Interviewer: This site on a STAS domain-containing protein from a Planctomycetaceae bacterium mixes charged side chains with aromatic and greasy ones, so a binder must satisfy polar groups while covering nonpolar surface. Ours is a nanobody, and both chains are numbered sequentially, without antibody numbering.

Target: MAGLTSFQSSFLELSEEQGVTVALLTKPQLTEDENLEKFDEDLNTLVETLQVRRLVINLERLNYFTSSALGRLIALHRRIQRAGGRLVLCSAGDDIRQIFQTARLWDYFHMANSVSEAVSMLTQPQE

Starting binder: DVQLVESGGGLVQPGGSLRLSCAASESIIEFNNMAWYRQGPGEQRELVAVIFIDGWRYYADSVKGRFTISRDNAKNMVYLLMSNLRPEDTAVYYCNRNGRGPWGQGTQVTVSS

Folding the sequences together gives this model.
Amino acid sequence: MAGLTSFQSSFLELSEEQGVTVALLTKPQLTEDENLEKFDEDLNTLVETLQVRRLVINLERLNYFTSSALGRLIALHRRIQRAGGRLVLCSAGDDIRQIFQTARLWDYFHMANSVSEAVSMLTQPQE
Amino acid sequence: DVQLVESGGGLVQPGGSLRLSCAASESIIEFNNMAWYRQGPGEQRELVAVIFIDGWRYYADSVKGRFTISRDNAKNMVYLLMSNLRPEDTAVYYCNRNGRGPWGQGTQVTVSS
């Protein structure tokens, strides 16, 4: 609790639902004009320092991103998976969906239509 | 380019069971999240179940406990075992790669007394 409430990022606003960390991506665009190194550092802090293992990234405000920013999301996916966790991306608009599909990465990520669906994917018991 | 062909639908009574099959034209199932969707009369297509690349499974609340998604990589098949069927389960069922499209013809399931 204290660690999550002390987290500060210009890219991510955190909340918690049912033990799942929900990170709203606040920027409308992720391009080289943004500090993508800080973005990557913030993502790494969630997994490595704050030990988040069930993470949702809400993409609802994002309208565009570059291949460099996509690379940071790939790195996050691998990082959390190596730590025994799981990432779900959600609420991608049509333009963002097209970027993932053109890059042939839509199937690589776990995708949901909404935050509530993403949280359900991370909390549903696995028998 | 990859074709997904659904089969196994039919007419069943409430409480009955069916197993739907999805055959892929290529060996892609073990490398993709695979899902079943359904579309009832006059309704939007909705997610029913997902089997993720790593074997994790997800079910919509409306089918949880009644439906089981599985796959057989040797046969290049994905399955949806449906039990305790209800009239509300009546729909055309589609399998797909995480909603990627293009969509197949689907298989009709009708649950009627």

Designer: Every structure and outcome here is computed rather than measured, and may be mistaken.

Interviewer: Does Asn32→Ala, in the binder's CDR1, impair binding?

Designer: No, predicted binding improves greatly, making this the running best. Either residue only grazes target Asp107, but binder Asn33 gains hydrogen bonds to that aspartate and binder Ile53 packs against it. A smaller side chain may let the loop settle closer.

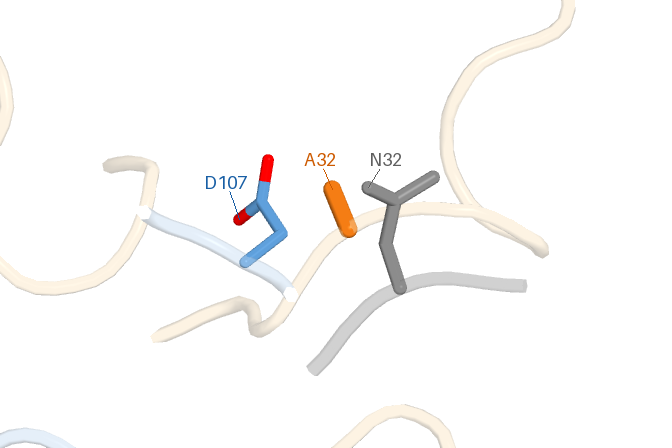
Asn32→Ala beside target Asp107, with the old side chain gray, the new one orange and target residues blue. These views use one predicted model apiece and draw its polar contacts as dashes; the discussion ignores those that don't recur across predictions.

Interviewer: What do you predict for the neighbouring Asn33→Lys?

Designer: Probably much weaker engagement. Asn33 hydrogen-bonds to the backbone of target Asp107 and Phe109, a job suited to a short amide. With lysine, no reliable pose emerges.

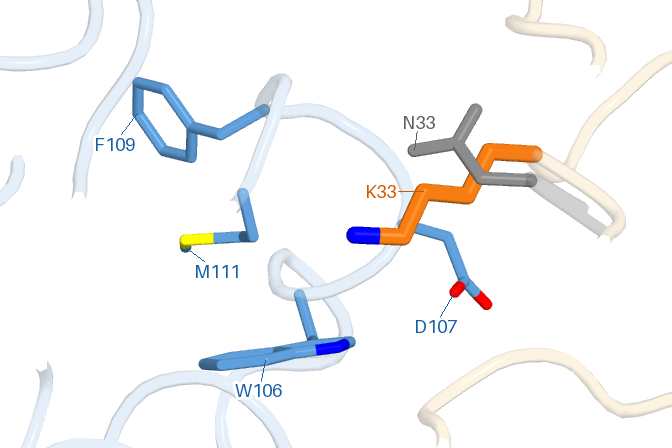
Asn33→Lys with target Trp106, Asp107, Phe109 and Met111.

Interviewer: Does Asp54→Tyr, in CDR2, leave affinity intact?

Designer: No, predicted affinity drops sharply. The aspartate forms a salt bridge with target Arg86 and a hydrogen bond with His110. The uncharged ring keeps neither and rests against target Gln81.

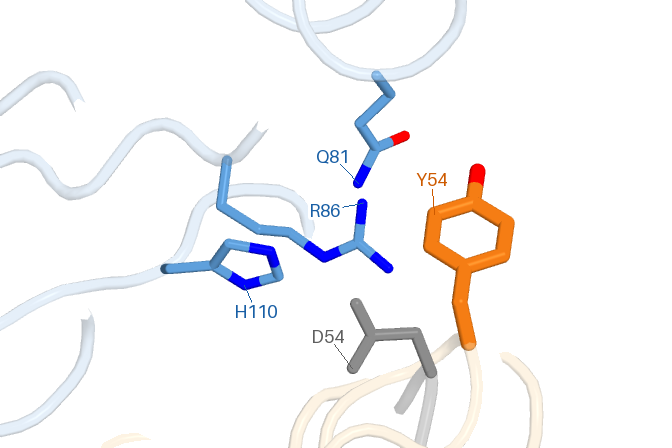
Asp54→Tyr with target Gln81, Arg86 and His110.

Interviewer: Imagine the running best with Phe31→Leu in CDR1 and Phe52→Gly in CDR2. How does it compare?

Designer: Expected affinity is much lower. Phe31 only brushes target Asp107, and leucine finds no lasting contact. Phe52 covers target His110 and Met121, whereas glycine hardly reaches His110. Losing that ring is a plausible cause, but the substitutions come together.

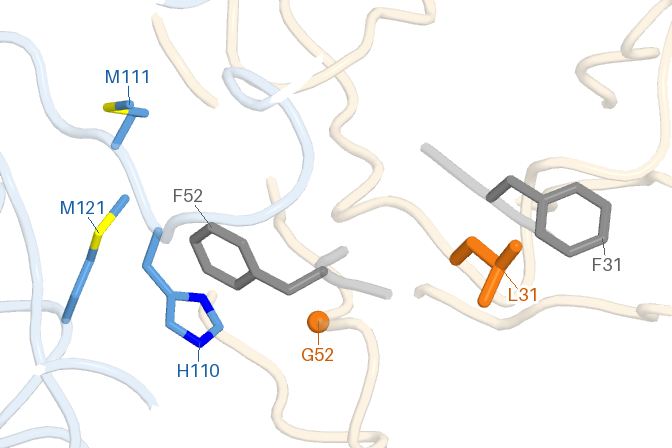
Phe52→Gly and Phe31→Leu with target His110, Met111 and Met121.

Interviewer: Does Phe52→His alone impair binding?

Designer: Yes, predicted binding is impaired. Histidine still packs against target His110 but loses Met121, suggesting that the methionine prefers a larger, less polar ring.

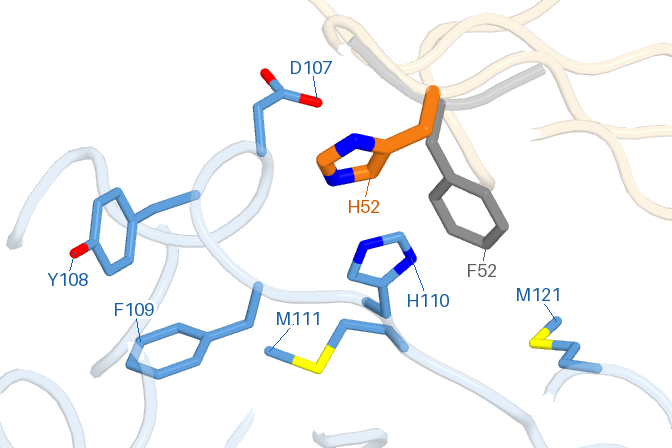
Phe52→His with target residues including His110 and Met121.

Interviewer: Predict the consequence of Ile53→Phe with Tyr59→Phe, both in CDR2.

Designer: Probably far weaker engagement. Position 59 keeps its backbone hydrogen bond to target Gln124. Position 53 trades target Asp107 for Gln81 and His110, and binder Asn33 loses its hydrogen bonds to Asp107. Bulk at 53 may be responsible, though it is not isolated.

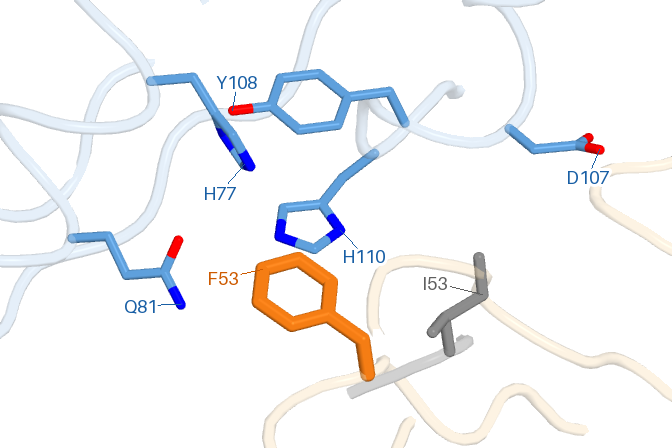
Ile53→Phe with target residues including Gln81, Asp107 and His110.

Interviewer: Is affinity intact after Phe52→Tyr plus Asn98→Asp in CDR3?

Designer: No, computed affinity drops. Tyrosine, like histidine, keeps target His110 but loses Met121. Asp98 still hydrogen-bonds to target Trp106 but lacks the asparagine's bond to the Met111 backbone. Either substitution could contribute.

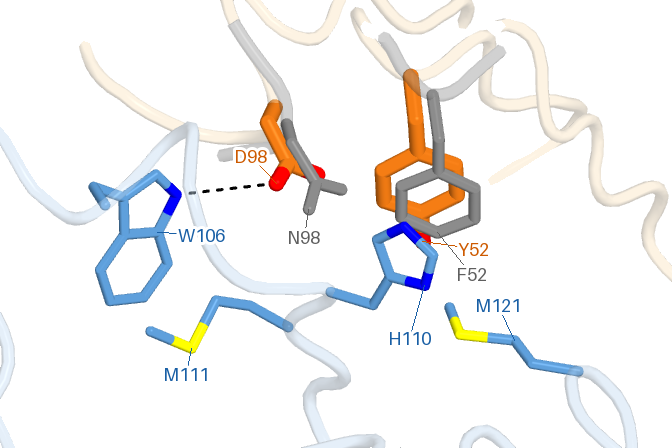
Phe52→Tyr and Asn98→Asp with target Trp106, His110, Met111 and Met121.

Interviewer: Suppose the only difference is Trp56→Tyr, in CDR2.

Designer: Predicted affinity is much lower. Tyrosine keeps the packing against target Arg86 and Gln126, and even adds hydrogen bonds to the backbone of Met121 and Gln124. Elsewhere, binder Asp54 loses its bond to target His110, but the contacts do not readily explain so large a loss.

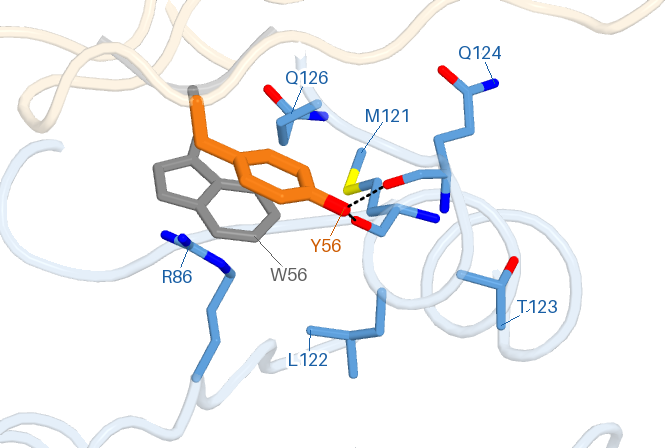
Trp56→Tyr with target residues including Arg86, Met121, Gln124 and Gln126.

Interviewer: Does Ala32→Ser impair binding?

Designer: No, it improves predicted binding and becomes the running best. Serine also just skims target Asp107, while binder Arg100 gains a salt bridge to that residue. The benefit appears indirect.

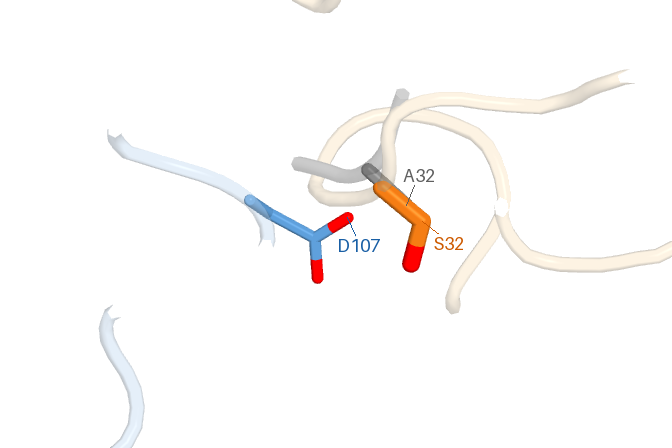
Ala32→Ser beside target Asp107.

Interviewer: What follows from Asn33→Ser with Arg100→Glu, in CDR3?

Designer: Probably much weaker engagement. Serine hydrogen-bonds to target His110 in place of Asp107 and Phe109. Glutamate hydrogen-bonds to target Gln101 and Trp106 but cannot replace arginine's salt bridge to Asp107. Both positions thus let go of the same aspartate.

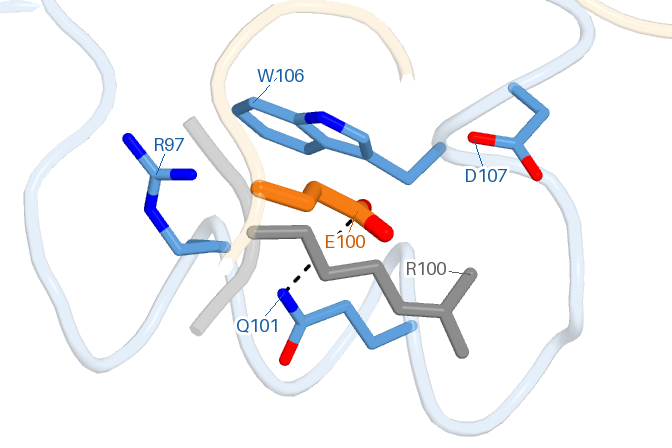
Arg100→Glu with target Arg97, Gln101, Trp106 and Asp107.

Interviewer: Do Ile53→Asn and Gly101→Asp, the latter in CDR3, leave affinity intact?

Designer: Predicted affinity actually increases, and the running best takes both. Asn53 has less contact with target Asp107 than isoleucine, and position 101 has no steady contact either way. Binder Tyr58 gains a hydrogen bond to target Ser120, while binder Asp54 loses its salt bridge to Arg86. The contacts leave the gain unexplained, and neither substitution can claim it alone.

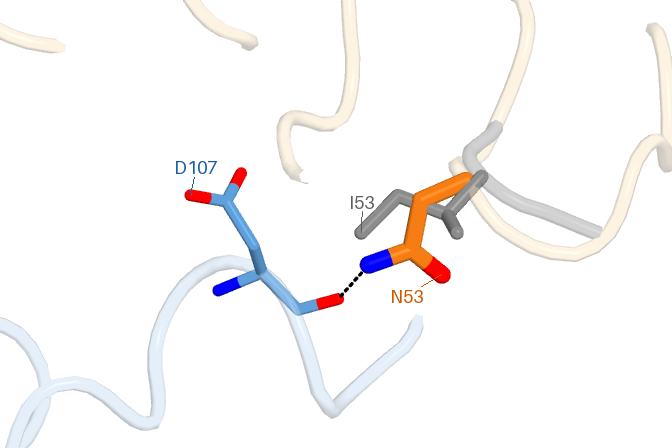
Ile53→Asn beside target Asp107.

Interviewer: Imagine that design with Asp54→Thr and Arg100→Trp. How does it compare?

Designer: Expected affinity is far lower. Threonine gives up the hydrogen bond to target His110. Tryptophan packs against target Gln101 and Trp106 as arginine does, but has no charge for Asp107. Packing seemingly cannot make up for these polar losses.

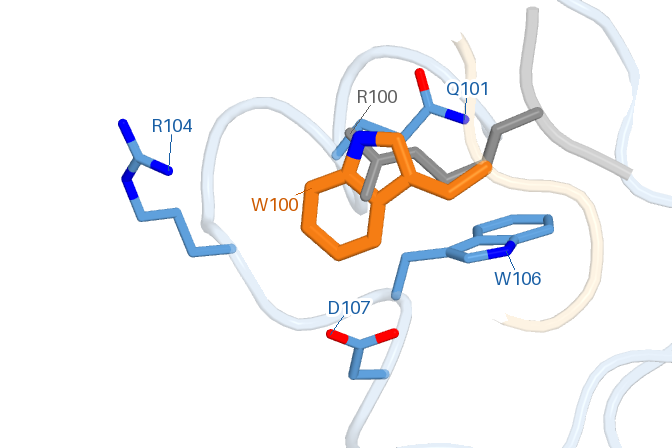
Arg100→Trp with target Gln101, Arg104, Trp106 and Asp107.

Interviewer: Does Asn98→Asp by itself impair binding?

Designer: Yes, modelled binding is impaired. The backbone hydrogen bond from position 98 to target Trp106 gives way to packing, and a salt bridge forms with the target's Arg97. However, binder Arg100 loses its hold on Trp106 and Asp107, so the new pairing may disturb the loop.

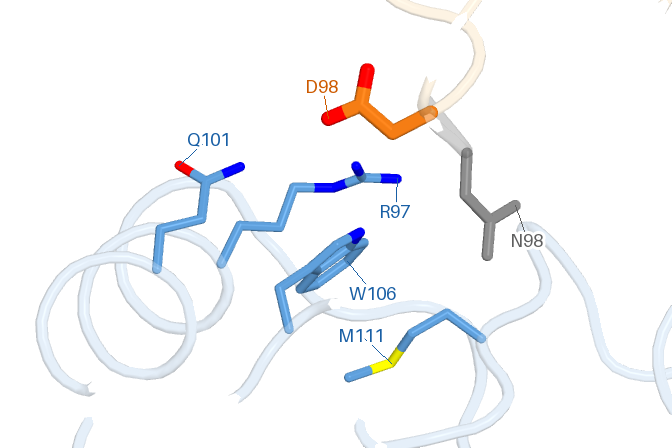
Asn98→Asp with target Arg97, Gln101, Trp106 and Met111.

Interviewer: Predict the effect of Asn53→Tyr with Arg97→Leu, in the binder's CDR3.

Designer: Probably much weaker engagement. Leucine merely packs against target Asp107, where arginine forms a salt bridge. Tyrosine leaves Asp107 and hydrogen-bonds to the backbone of target Gln81 and Gly85. The pose shifts and binder Asn33 loses Asp107 and Phe109, with either substitution a possible cause.

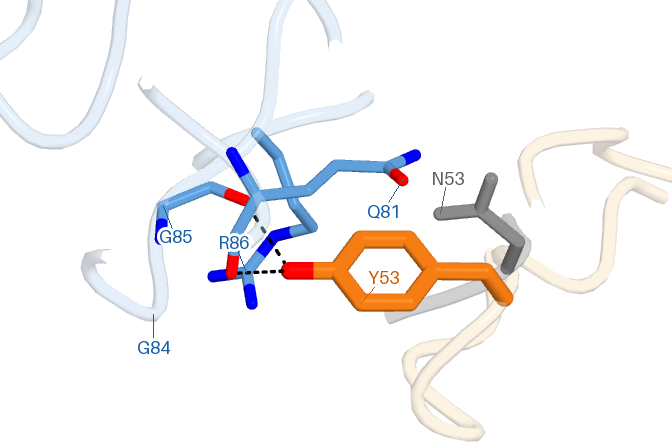
Asn53→Tyr with target Gln81, Gly84, Gly85 and Arg86, the old binder laid onto the new pose.

Interviewer: Do Asn33→Ser and Arg100→Glu leave affinity intact in the current running best?

Designer: No, predicted affinity drops. Serine again turns from target Asp107 and Phe109 to His110. Glutamate replaces the salt bridge with a negative charge close to Asp107, which is probably repulsive. Binder Phe31 and Ser32 pick up contacts with Asp107, apparently without compensating.

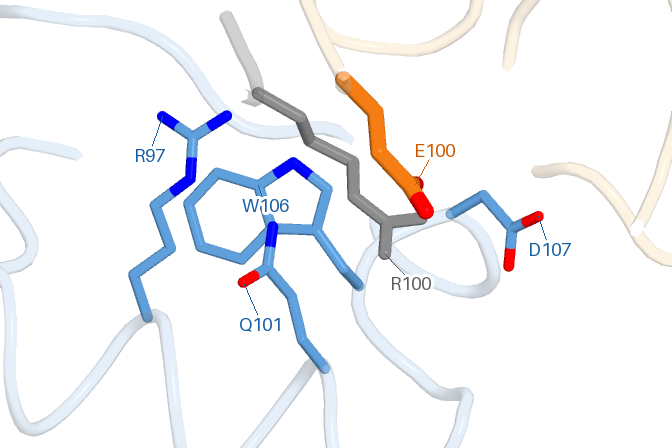
Arg100→Glu with target Arg97, Gln101, Trp106 and Asp107.

Interviewer: How would a version differing only by Asn53→Glu compare?

Designer: Its predicted affinity is much lower. Asparagine grazes target Asp107, whereas glutamate grazes Gln81 and His110, and binder Asn33 loses its contacts with Asp107. Phenylalanine and tyrosine also reach toward Gln81, so length may be the shared problem, perhaps worsened here by charge.

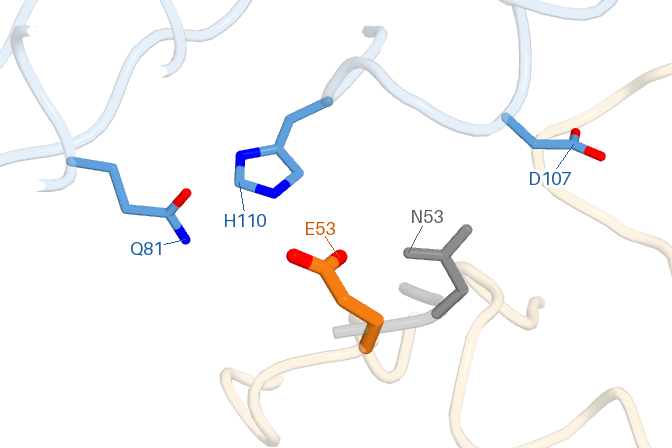
Asn53→Glu with target Gln81, Asp107 and His110.

Interviewer: Does Ser32→Gly impair binding?

Designer: Yes, severely, according to the prediction. Position 32 still hardly contacts target Asp107, but binder Asn33 loses its grip there. Since alanine and serine both outdo asparagine, this position may need a small side chain, with glycine leaving the loop too flexible.

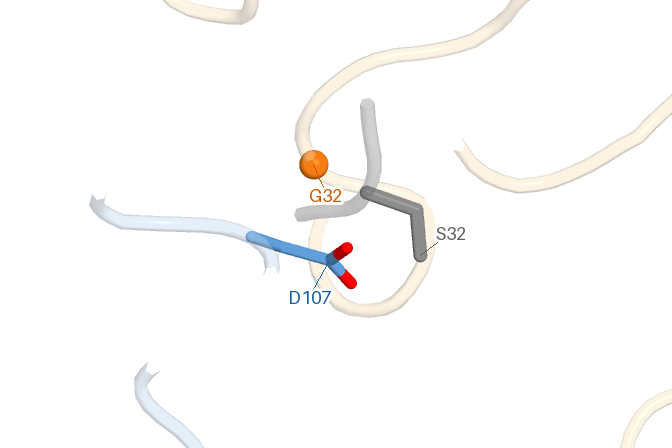
Ser32→Gly beside target Asp107.

Interviewer: Which design is best overall?

Designer: The one carrying Asn32→Ser, Ile53→Asn and Gly101→Asp. Its modelled interface is confident, and it is predicted to bind far better than the starting binder.

Final binder: DVQLVESGGGLVQPGGSLRLSCAASESIIEFSNMAWYRQGPGEQRELVAVIFNDGWRYYADSVKGRFTISRDNAKNMVYLLMSNLRPEDTAVYYCNRNGRDPWGQGTQVTVSS

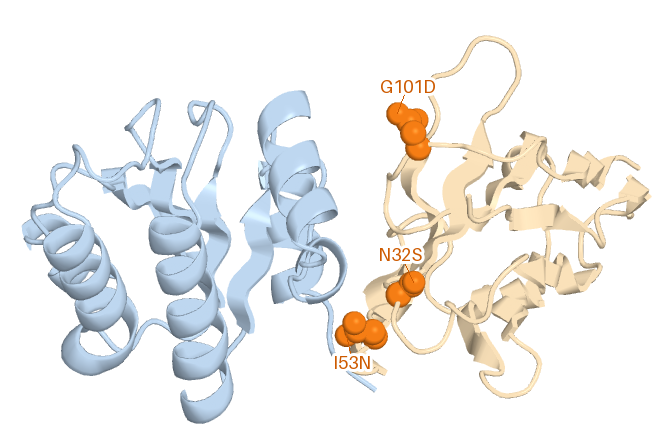
The final complex, with the target pale blue, the binder pale orange and side chains that differ from the start as orange spheres.

Interviewer: So what does this target want from a binder?

Designer: The predictions favor surrounding target Asp107, with positive charges from binder Arg97 and Arg100 and a backbone hydrogen bond from Asn33, whose short amide also bonds to the Phe109 backbone. They favor neutral Asn98 beside target Trp106, and Asp54 as a hydrogen-bond partner for target His110.

For packing, they favor binder Phe52 over target His110 and Met121, and the broad ring of Trp56 across target Arg86, Val88, Met121 and Gln126. Binder Tyr58 adds contact with target Ser120 and Gln124, though it is never varied.

Binder position 32 does best with a small side chain, serine ahead of alanine, and 53 with a compact one, asparagine being supported only alongside Asp101. The predictions argue against glycine at 32, lysine at 33, more polar rings at 52, long or aromatic side chains at 53, tyrosine at 54 or 56, and negative charge at 98 or, as far as paired substitutions show, at 100.